# Nanobody substitutions against a Bacillales oxidoreductase

The target is an oxidoreductase from Bacillales, possibly a single domain of the enzyme.

Target sequence: MTDESSMQLAVDTIIEAEGRIDILINNAGYGSYGAIEDVTIEEAKQQFEVNVFGLARLTQLVLPHMREQRSGRIINTSSMGGRLTTYFGAWYHATKYAVEAFSDALRMEVKEFGIDVSVIEPGGIKTDWGFIAADKLADSAKGGAYEESALKTSEGMKKQYSSNMLSNPIVVTKAISKAINSNKPKPRYLIGFAAKPLVFLHAILPTRLFDKIIKSAS

Starting nanobody, numbered sequentially along the chain: QVQLQESGGGLVQTGGSLRLSCKASGRTFSFFEIAWSRQAPGKQREFVASIIWSGGSTYYSGSVKGRFTVSRDNAKETVYLQMNDLKPEDSAVYYCAAKPLFQLSLKGGPLEYWGRGTQVTVSS

Predicted starting complex, target first:
């Protein structure tokens, strides 16, 4: 069974059982960090397939139902990395920027049909994602120009994700719950460790200064 | 409702093998990520391996890559963790968790489901 036919079956199953679709939560996402030079195009395509195209196709399948109902809520999981980029984050953050652009356009398109679109933008969250991303970063750089920098960054990521500084995953769950249950859901929920300060600094600082701050924190 | 039950743990010698199972019941898993994590006494829980059910895409921590293989059986609604060349540092309680990649219904359950764990002990 293809991913598309499985998505269609999931939608059809809900329609058969409930007669309507009230929510779509797109919570898919994984990251692959690495220098642009080191990440293969195939790995980059995989990130887009999971983070962007799967989300887009499922949205296409539910929209006719929500439009006819004149109601619906779509909650897309992005990242603070959809608002700013970090050293070695090019491909992962590109997919999250795409989710941001997609969600902004969608929100404007579907407002007239009574459909709300919210984007969840987590910062530093204590999850297994950080360890996966760190290992892939180190692996991607073996034997290349970035090997030493990637190992250093990988070790720093593992240390950060092992620490108590990162936010508990429940902050993501609470933001999704607010988007589902609020009478007027926000277009964006920027949450978790460092998210608001870094997005603010990205918006007001000159580019080269922000680059230095992000690079030094890597 | 989704219920996860791990099995297959036990005592094994260094260099040996075990296969853990995570049986999922209560719903179709087409769009779940199933992950194995482990926790040794006095240590933080760490990611081991995961599989996205629908595409079969797999991911491994560096400490187990090449030794462990995650796979699935759609008919039995079960995810397996094949652990080869086991080392004493692999001793831990192994947990499976299921995270839906999307939800289509207000009647959906929690955003993440966890099993109770199974003990793996690797002797010297």
């Amino acid at each position: 069974m293809t991913d598309e036919s499985s998505m269609q079956l999931a939608v059809d199953t809900i329609i058969e059982a409930e007669g309507r679709i009230d929510i779509l939560i797109n919570n898919a996402g994984y990251g692959s960090y690495g220098a642009i030079e080191d990440v293969t195009i195939e790995e980059a395509k995989q990130q887009f397939e999971v983070n962007v195209f799967g989300l887009a196709r499922l949205t296409q399948l539910v929209l006719p139902h929500m439009r006819e109902q004149r109601s619906g809520r779509i909650i897309n999981t992005s990242s603070m990395g959809g608002r700013l980029t970090t050293y070695f984050g090019a491909w992962y953050h590109a997919t999250k920027y795409a989710v941001e652009a997609f969600s902004d356009a969608l929100r404007m398109e579907v407002k007239e049909f009574g459909i709300d679109v919210s984007v969840i933008e987590p910062g530093g969250i204590k999850t297994d994602w950080g360890f996966i991303a760190a290992d892939k970063l180190a692996d991607s750089a073996k034997g290349g120009a970035y090997e030493e920098s990637a190992l250093k960054t990988s070790e720093g990521m593992k240390k950060q994700y092992s620490s108590n500084m990162l936010s508990n995953p429940i902050v993501v769950t609470k933001a999704i719950s607010k988007a589902i249950n609020s009478n007027k859901p926000k277009p964006r929920y920027l949450i978790g460790f460092a998210a608001k300060p870094l997005v603010f600094l990205h918006a007001i600082l000159p580019t080269r200064l922000f680059d230095k701050i992000i690079k030094s924190a890597s | 409702q989704v219920q996860l039950q791990e099995s297959g743990g036990g005592l094994v010698q260094t260099g040996g093998s075990l296969r853990l199972s995570c049986k999922a019941s209560g719903r179709t898993f087409s769009f779940f990520e199933i992950a194995w994590s482990r926790q040794a006494p006095g240590k933080q829980r760490e990611f081991v391996a995961s599989i996205i059910w629908s595409g079969g895409s797999t991911y491994y921590s560096g400490s187990v890559k090449g030794r462990f293989t995650v796979s699935r059986d759609n008919a039995k609604e079960t995810v397996y963790l094949q652990m080869n060349d086991l080392k004493p540092e692999d001793s831990a309680v192994y947990y499976c968790a299921a995270k839906p990649l999307f939800q289509l219904s207000l009647k959906g359950g929690p955003l993440e489901y966890w099993g109770r764990g199974t003990q793996v002990t690797v002797s010297s």

All structures and outcomes below are computational predictions, and none has been measured.

## 1. G to R at position 55

Per the model, G to R at position 55, in CDR2, probably leaves recognition of the target intact. The binder's glycine only grazes target D3, whereas the arginine lies against target E49. The charges are complementary, but the contact is simple packing and brings no evident gain. The starting design remains the incumbent.

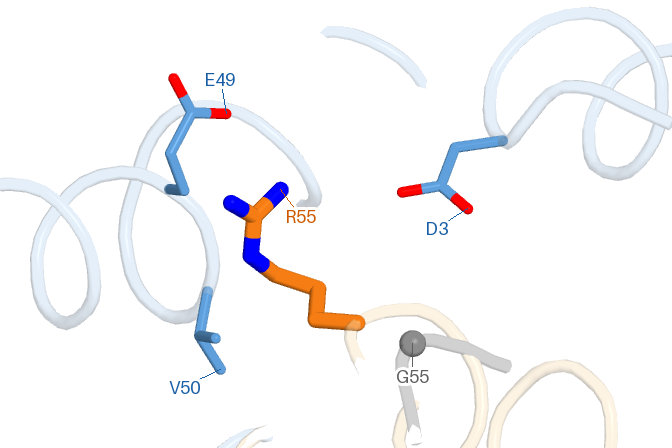
G to R at position 55 with target D3, E49 and V50, showing the old side chain in gray, the new one in orange and target residues in blue. Dashes in these pictures mark polar contacts in a single prediction; a bond that most other predictions lack is treated as absent in the text.

## 2. K to N at position 99

K to N at position 99, in CDR3, is predicted to weaken binding. The binder's K99 makes only marginal contact with target N27, yet with asparagine the model cannot place the nanobody with confidence. So small a contact does not explain the result. The long lysine may help support the shape of CDR3, and it stays.

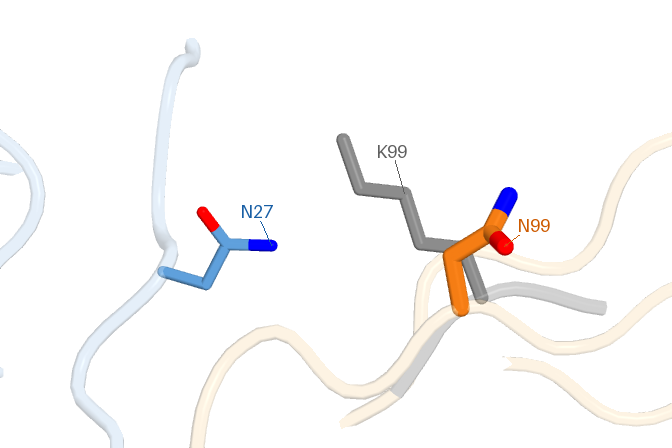
K to N at position 99, with target N27.

## 3. K to W at position 99 and S to L at position 105

Our model estimates that K to W at position 99, together with S to L at position 105, diminishes binding. In the incumbent, these CDR3 residues respectively brush target N27 and hydrogen-bond to target E18. The variant has no reliable docked structure from which to read new contacts.

Leucine cannot make the serine's side-chain hydrogen bond, but replacing K99 was already enough to unsettle the complex in design 2, so the loss cannot be pinned on position 105. Neither substitution is kept.

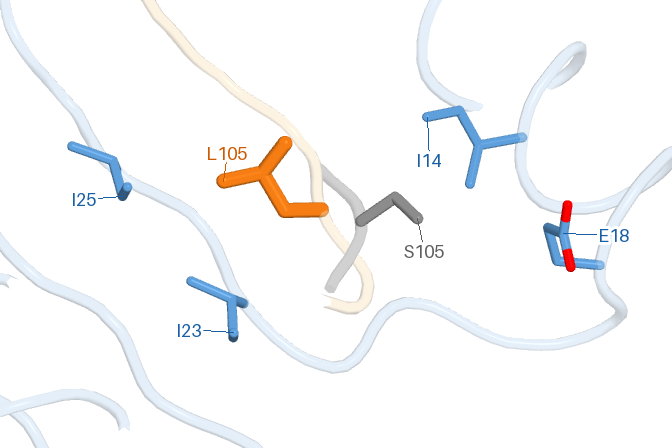
S to L at position 105, with target I14, E18, I23 and I25.

## 4. S to R at position 54

The predicted verdict on S to R at position 54, in CDR2, is an equivalent binder. The serine scarcely reaches target D3, while the arginine forms a salt bridge with it and a hydrogen bond to the backbone of target M1. Both partners lie in the loop at the start of the target chain, where mobility and competition from water may limit their value. The incumbent is unchanged.

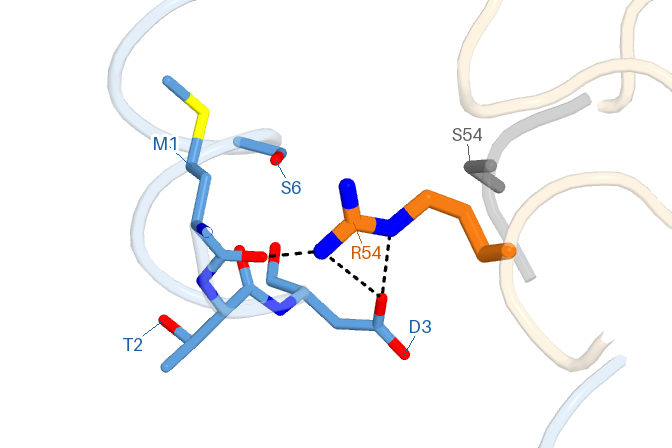
S to R at position 54, with target M1, T2, D3 and S6.

## 5. S to G at position 105

Against the target, the form with S to G at position 105 is predicted to perform better than the incumbent. The binder gives up its hydrogen bond to target E18 and instead pairs its backbone with those of target D22 and I23. This extends the pairing that binder Q103 already makes with I25 on the same target strand.

Binder L106 moves off target I23 and onto E18 and R20, and binder S57 loses its hydrogen bond to target Q46. Glycine's small size and flexibility plausibly let CDR3 settle along the strand, outweighing those losses. This design becomes the incumbent.

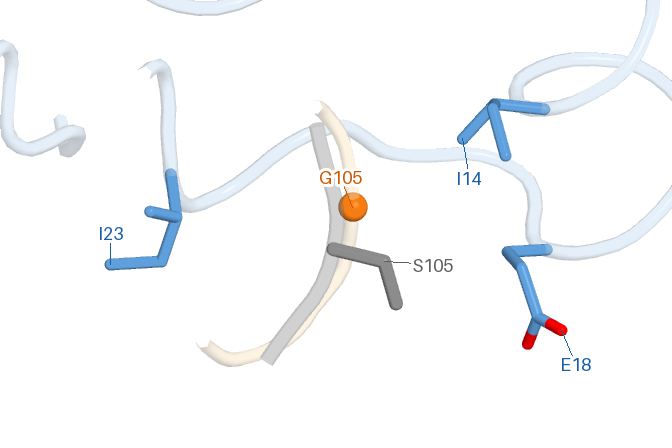
S to G at position 105, with target I14, E18 and I23.

## 6. S to G at position 50

S to G at position 50, in CDR2, appears inconsequential for predicted binding. The serine sits just within reach of target I132, and the glycine has no consistent contact with the target. The side chain seems to contribute little, and removing it gains nothing. The incumbent keeps S50.

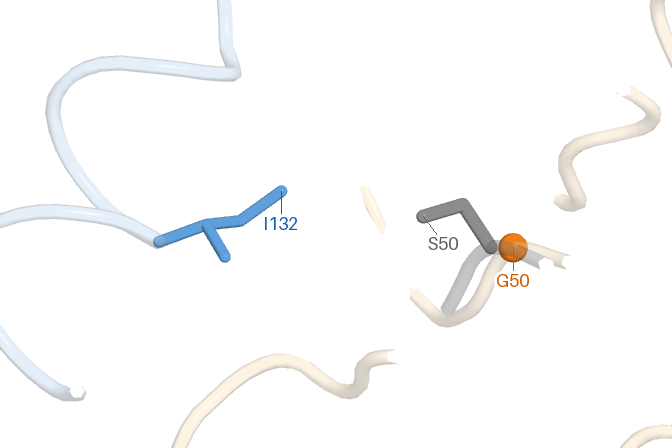
S to G at position 50, with target I132.

## 7. F to M at position 102

Per the model, F to M at position 102, in CDR3, probably impairs recognition of the target. The phenylalanine rests against target L58. Methionine keeps that contact and also reaches target M7 and G54, so the loss is not explained by how widely the side chain touches. A rigid, flat ring may fill this hydrophobic site better than a flexible chain. F102 stays.

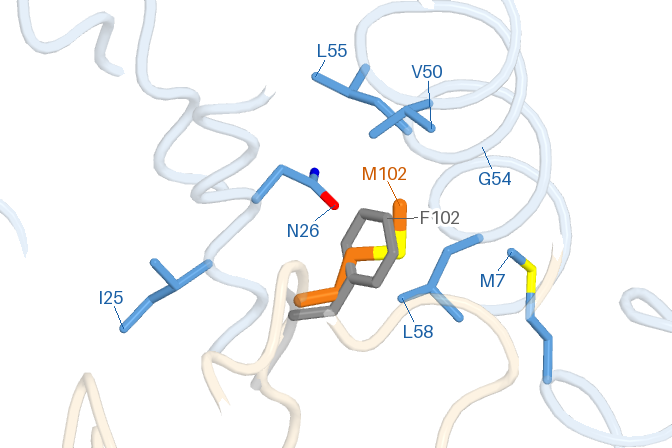
F to M at position 102, with target M7, I25, N26, V50, G54, L55 and L58.

## 8. G to I at position 55 and L to M at position 104

G to I at position 55, combined with L to M at position 104, is predicted to improve binding. In CDR2, the glycine has no stable contact, while isoleucine packs against target V50. In CDR3, the leucine sits among target A10, V11, L24 and L58, and methionine keeps these neighbors while extending to I14 and I21.

Both substitutions add nonpolar contact, and methionine's longer, unbranched chain seems well suited to the pocket between the target's helices and strand. Their separate contributions are unknown. Both pass into the new incumbent.

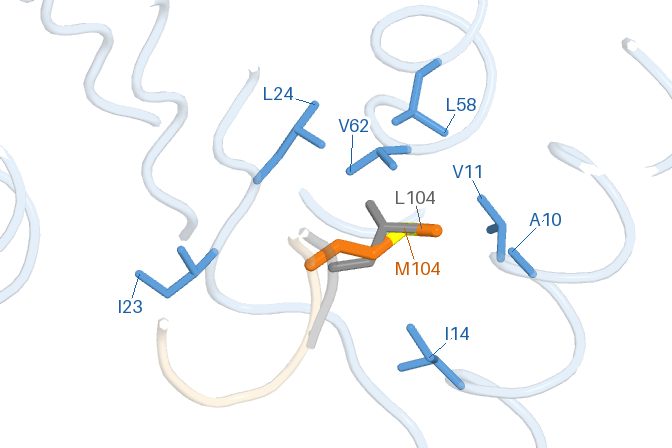
L to M at position 104, with target A10, V11, I14, I23, L24, L58 and V62.

## 9. Y to I at position 59 and G to A at position 105

Our model estimates that Y to I at position 59, with G to A at position 105, greatly diminishes binding. The binder's Y59, in CDR2, hydrogen-bonds to target Y30 and packs against Y30, I132 and K136. Isoleucine, lacking both ring and hydroxyl, retains only I132.

Alanine at 105 preserves the backbone bonds to target D22 and I23, although binder M104 loses contact with target L24. The missing tyrosine contacts are the more obvious explanation, but the added methyl group may also disturb CDR3. The incumbent retains Y59 and G105.

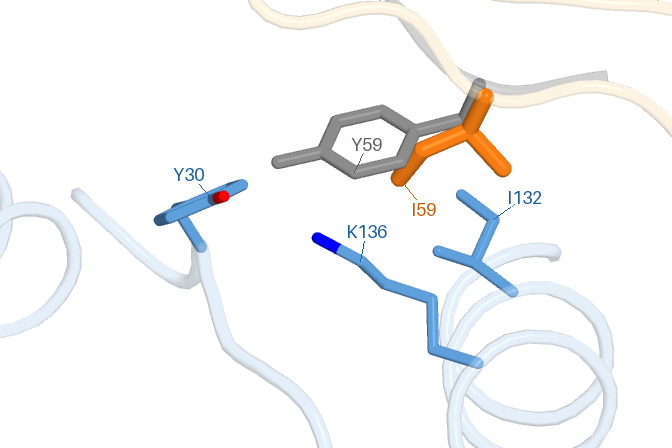
Y to I at position 59, with target Y30, I132 and K136.

## 10. L to I at position 101

For L to I at position 101, in CDR3, the computed verdict is an equivalent binder. Both residues make backbone hydrogen bonds with target N27 and A28 and pack against A28. Much of this interaction runs through the main chain, which likely explains why a change in side-chain branching is tolerated. L101 is retained.

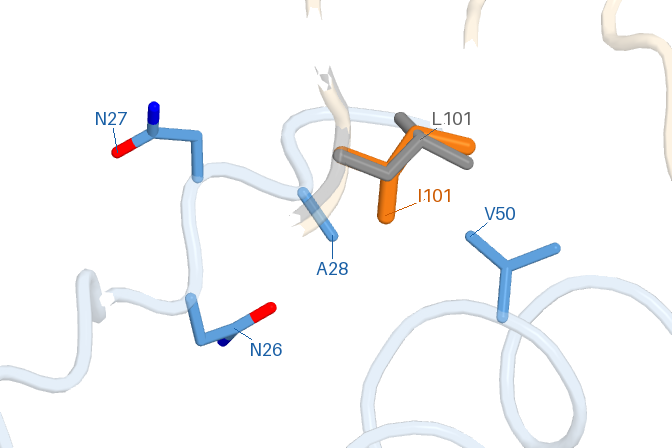
L to I at position 101, with target N26, N27, A28 and V50.

## 11. I to E at position 55 and M to I at position 104

Against the target, the form with I to E at position 55 and M to I at position 104 is expected to perform worse than the incumbent. Glutamate trades packing on target V50 for glancing contacts with M1, T2, Q46 and V50, and binder I52 comes away from target Y30. Isoleucine at 104 keeps target I21 and L58 but loses A10, V11, I14 and L24.

A carboxylate is a poor partner for valine, and a shorter, beta-branched side chain seems to underfill the pocket. Either could account for the decline, and neither is carried forward.

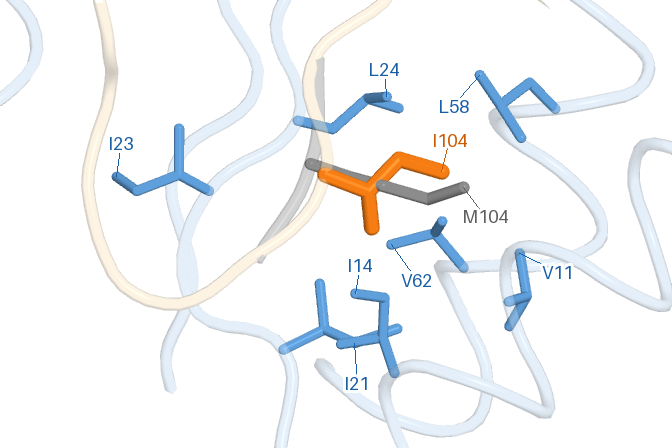
M to I at position 104, with target V11, I14, I21, I23, L24, L58 and V62.

## 12. G to M at position 108

G to M at position 108, in CDR3, appears beneficial to predicted binding. The glycine only skims target I25 and I180. Methionine packs against both, as well as T173 and I176, spanning the target strand and a nearby helix. The gain likely comes from covering a largely hydrophobic surface that glycine leaves open. The design with M108 becomes the incumbent.

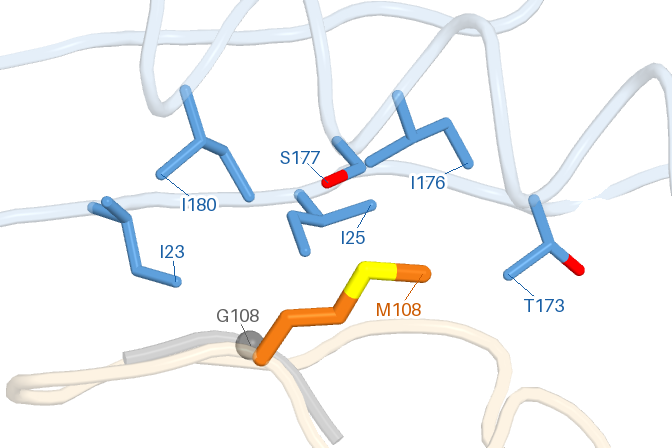
G to M at position 108, with target I23, I25, T173, I176, S177 and I180.

## 13. L to K at position 106

Per the model, L to K at position 106, in CDR3, probably leaves recognition of the target unchanged. The leucine lies against target E18 and R20. Lysine keeps only the packing on E18 and forms no salt bridge with it. This charged patch seems to accept either side chain, and the incumbent keeps L106.

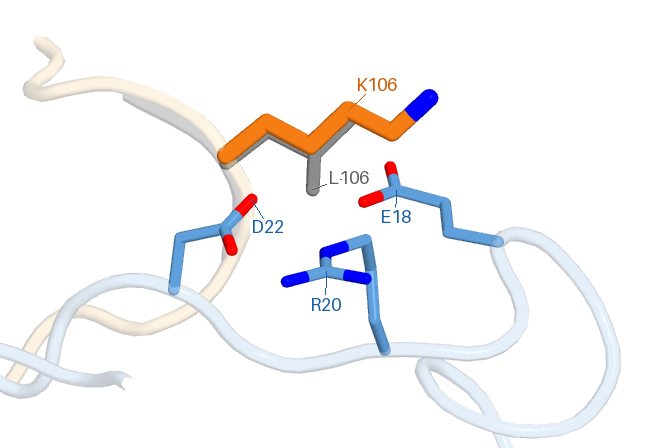
L to K at position 106, with target E18, R20 and D22.

## 14. M to L at position 104 and M to G at position 108

M to L at position 104, with M to G at position 108, is predicted to weaken binding. Both substitutions restore starting residues. Leucine no longer reaches target I14 and I21, while glycine gives up T173 and I176 and is barely in contact with I25 and I180.

Design 12 suggests that losing M108 could be enough to explain the result, so the value of M104 alone remains unresolved. The incumbent keeps both methionines.

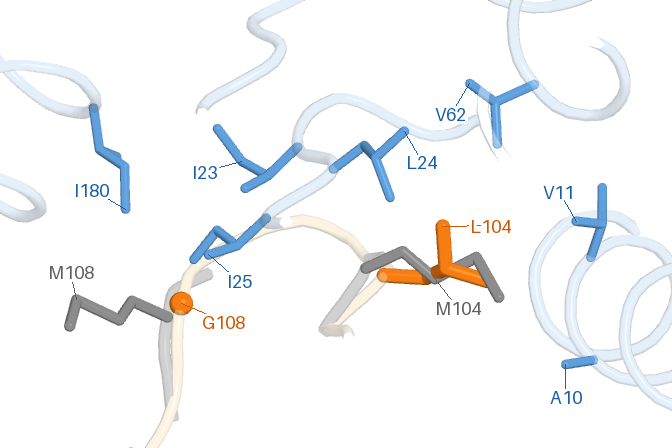
M to L at position 104 and M to G at position 108, with target A10, V11, I23, L24, I25, V62 and I180.

## What the predictions favor

The best nanobody overall is design 12, which carries I55, M104, G105 and M108. Its interface is modelled with confidence, and it is predicted to bind far better than the starting design.

Final sequence: QVQLQESGGGLVQTGGSLRLSCKASGRTFSFFEIAWSRQAPGKQREFVASIIWSIGSTYYSGSVKGRFTVSRDNAKETVYLQMNDLKPEDSAVYYCAAKPLFQMGLKMGPLEYWGRGTQVTVSS

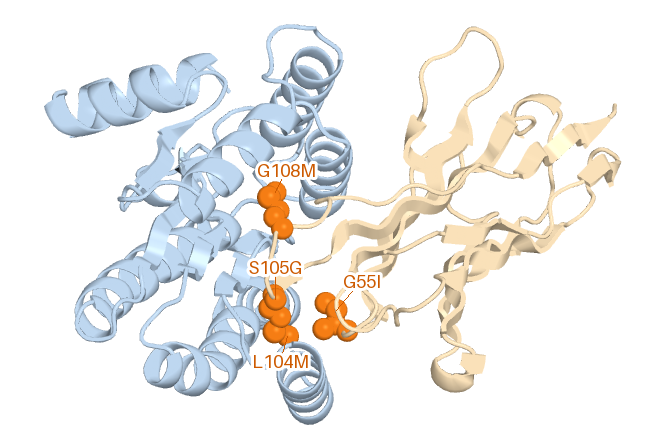
The whole final complex, with the target in pale blue, the binder in pale orange and the side chains that differ from the start as orange spheres.

The predictions favor a CDR3 that pairs its backbone with the target from D22 to A28, through binder positions 101, 103 and 105. Glycine is preferred over serine at 105, and either leucine or isoleucine serves at 101.

Around that pairing, the target favors well-fitted hydrophobic side chains: an aromatic ring at binder position 102 against target L58, and methionine at 108 over target I25, T173, I176 and I180. Methionine at 104, in the pocket around target V11 and I14, and isoleucine at 55, beside target V50, are supported as a pair. Binder Y59 is worth keeping for its ring and hydroxyl at target Y30, as is K99 despite its slight contact.

Avoid replacing K99, swapping F102 for methionine, or leaving position 108 without a side chain. E55 with I104 is disfavored, and I59 with A105 strongly so, though each was tested only in combination. Positive charge at binder positions 54, 55 or 106 is tolerated but brings no predicted gain, even where it forms a salt bridge.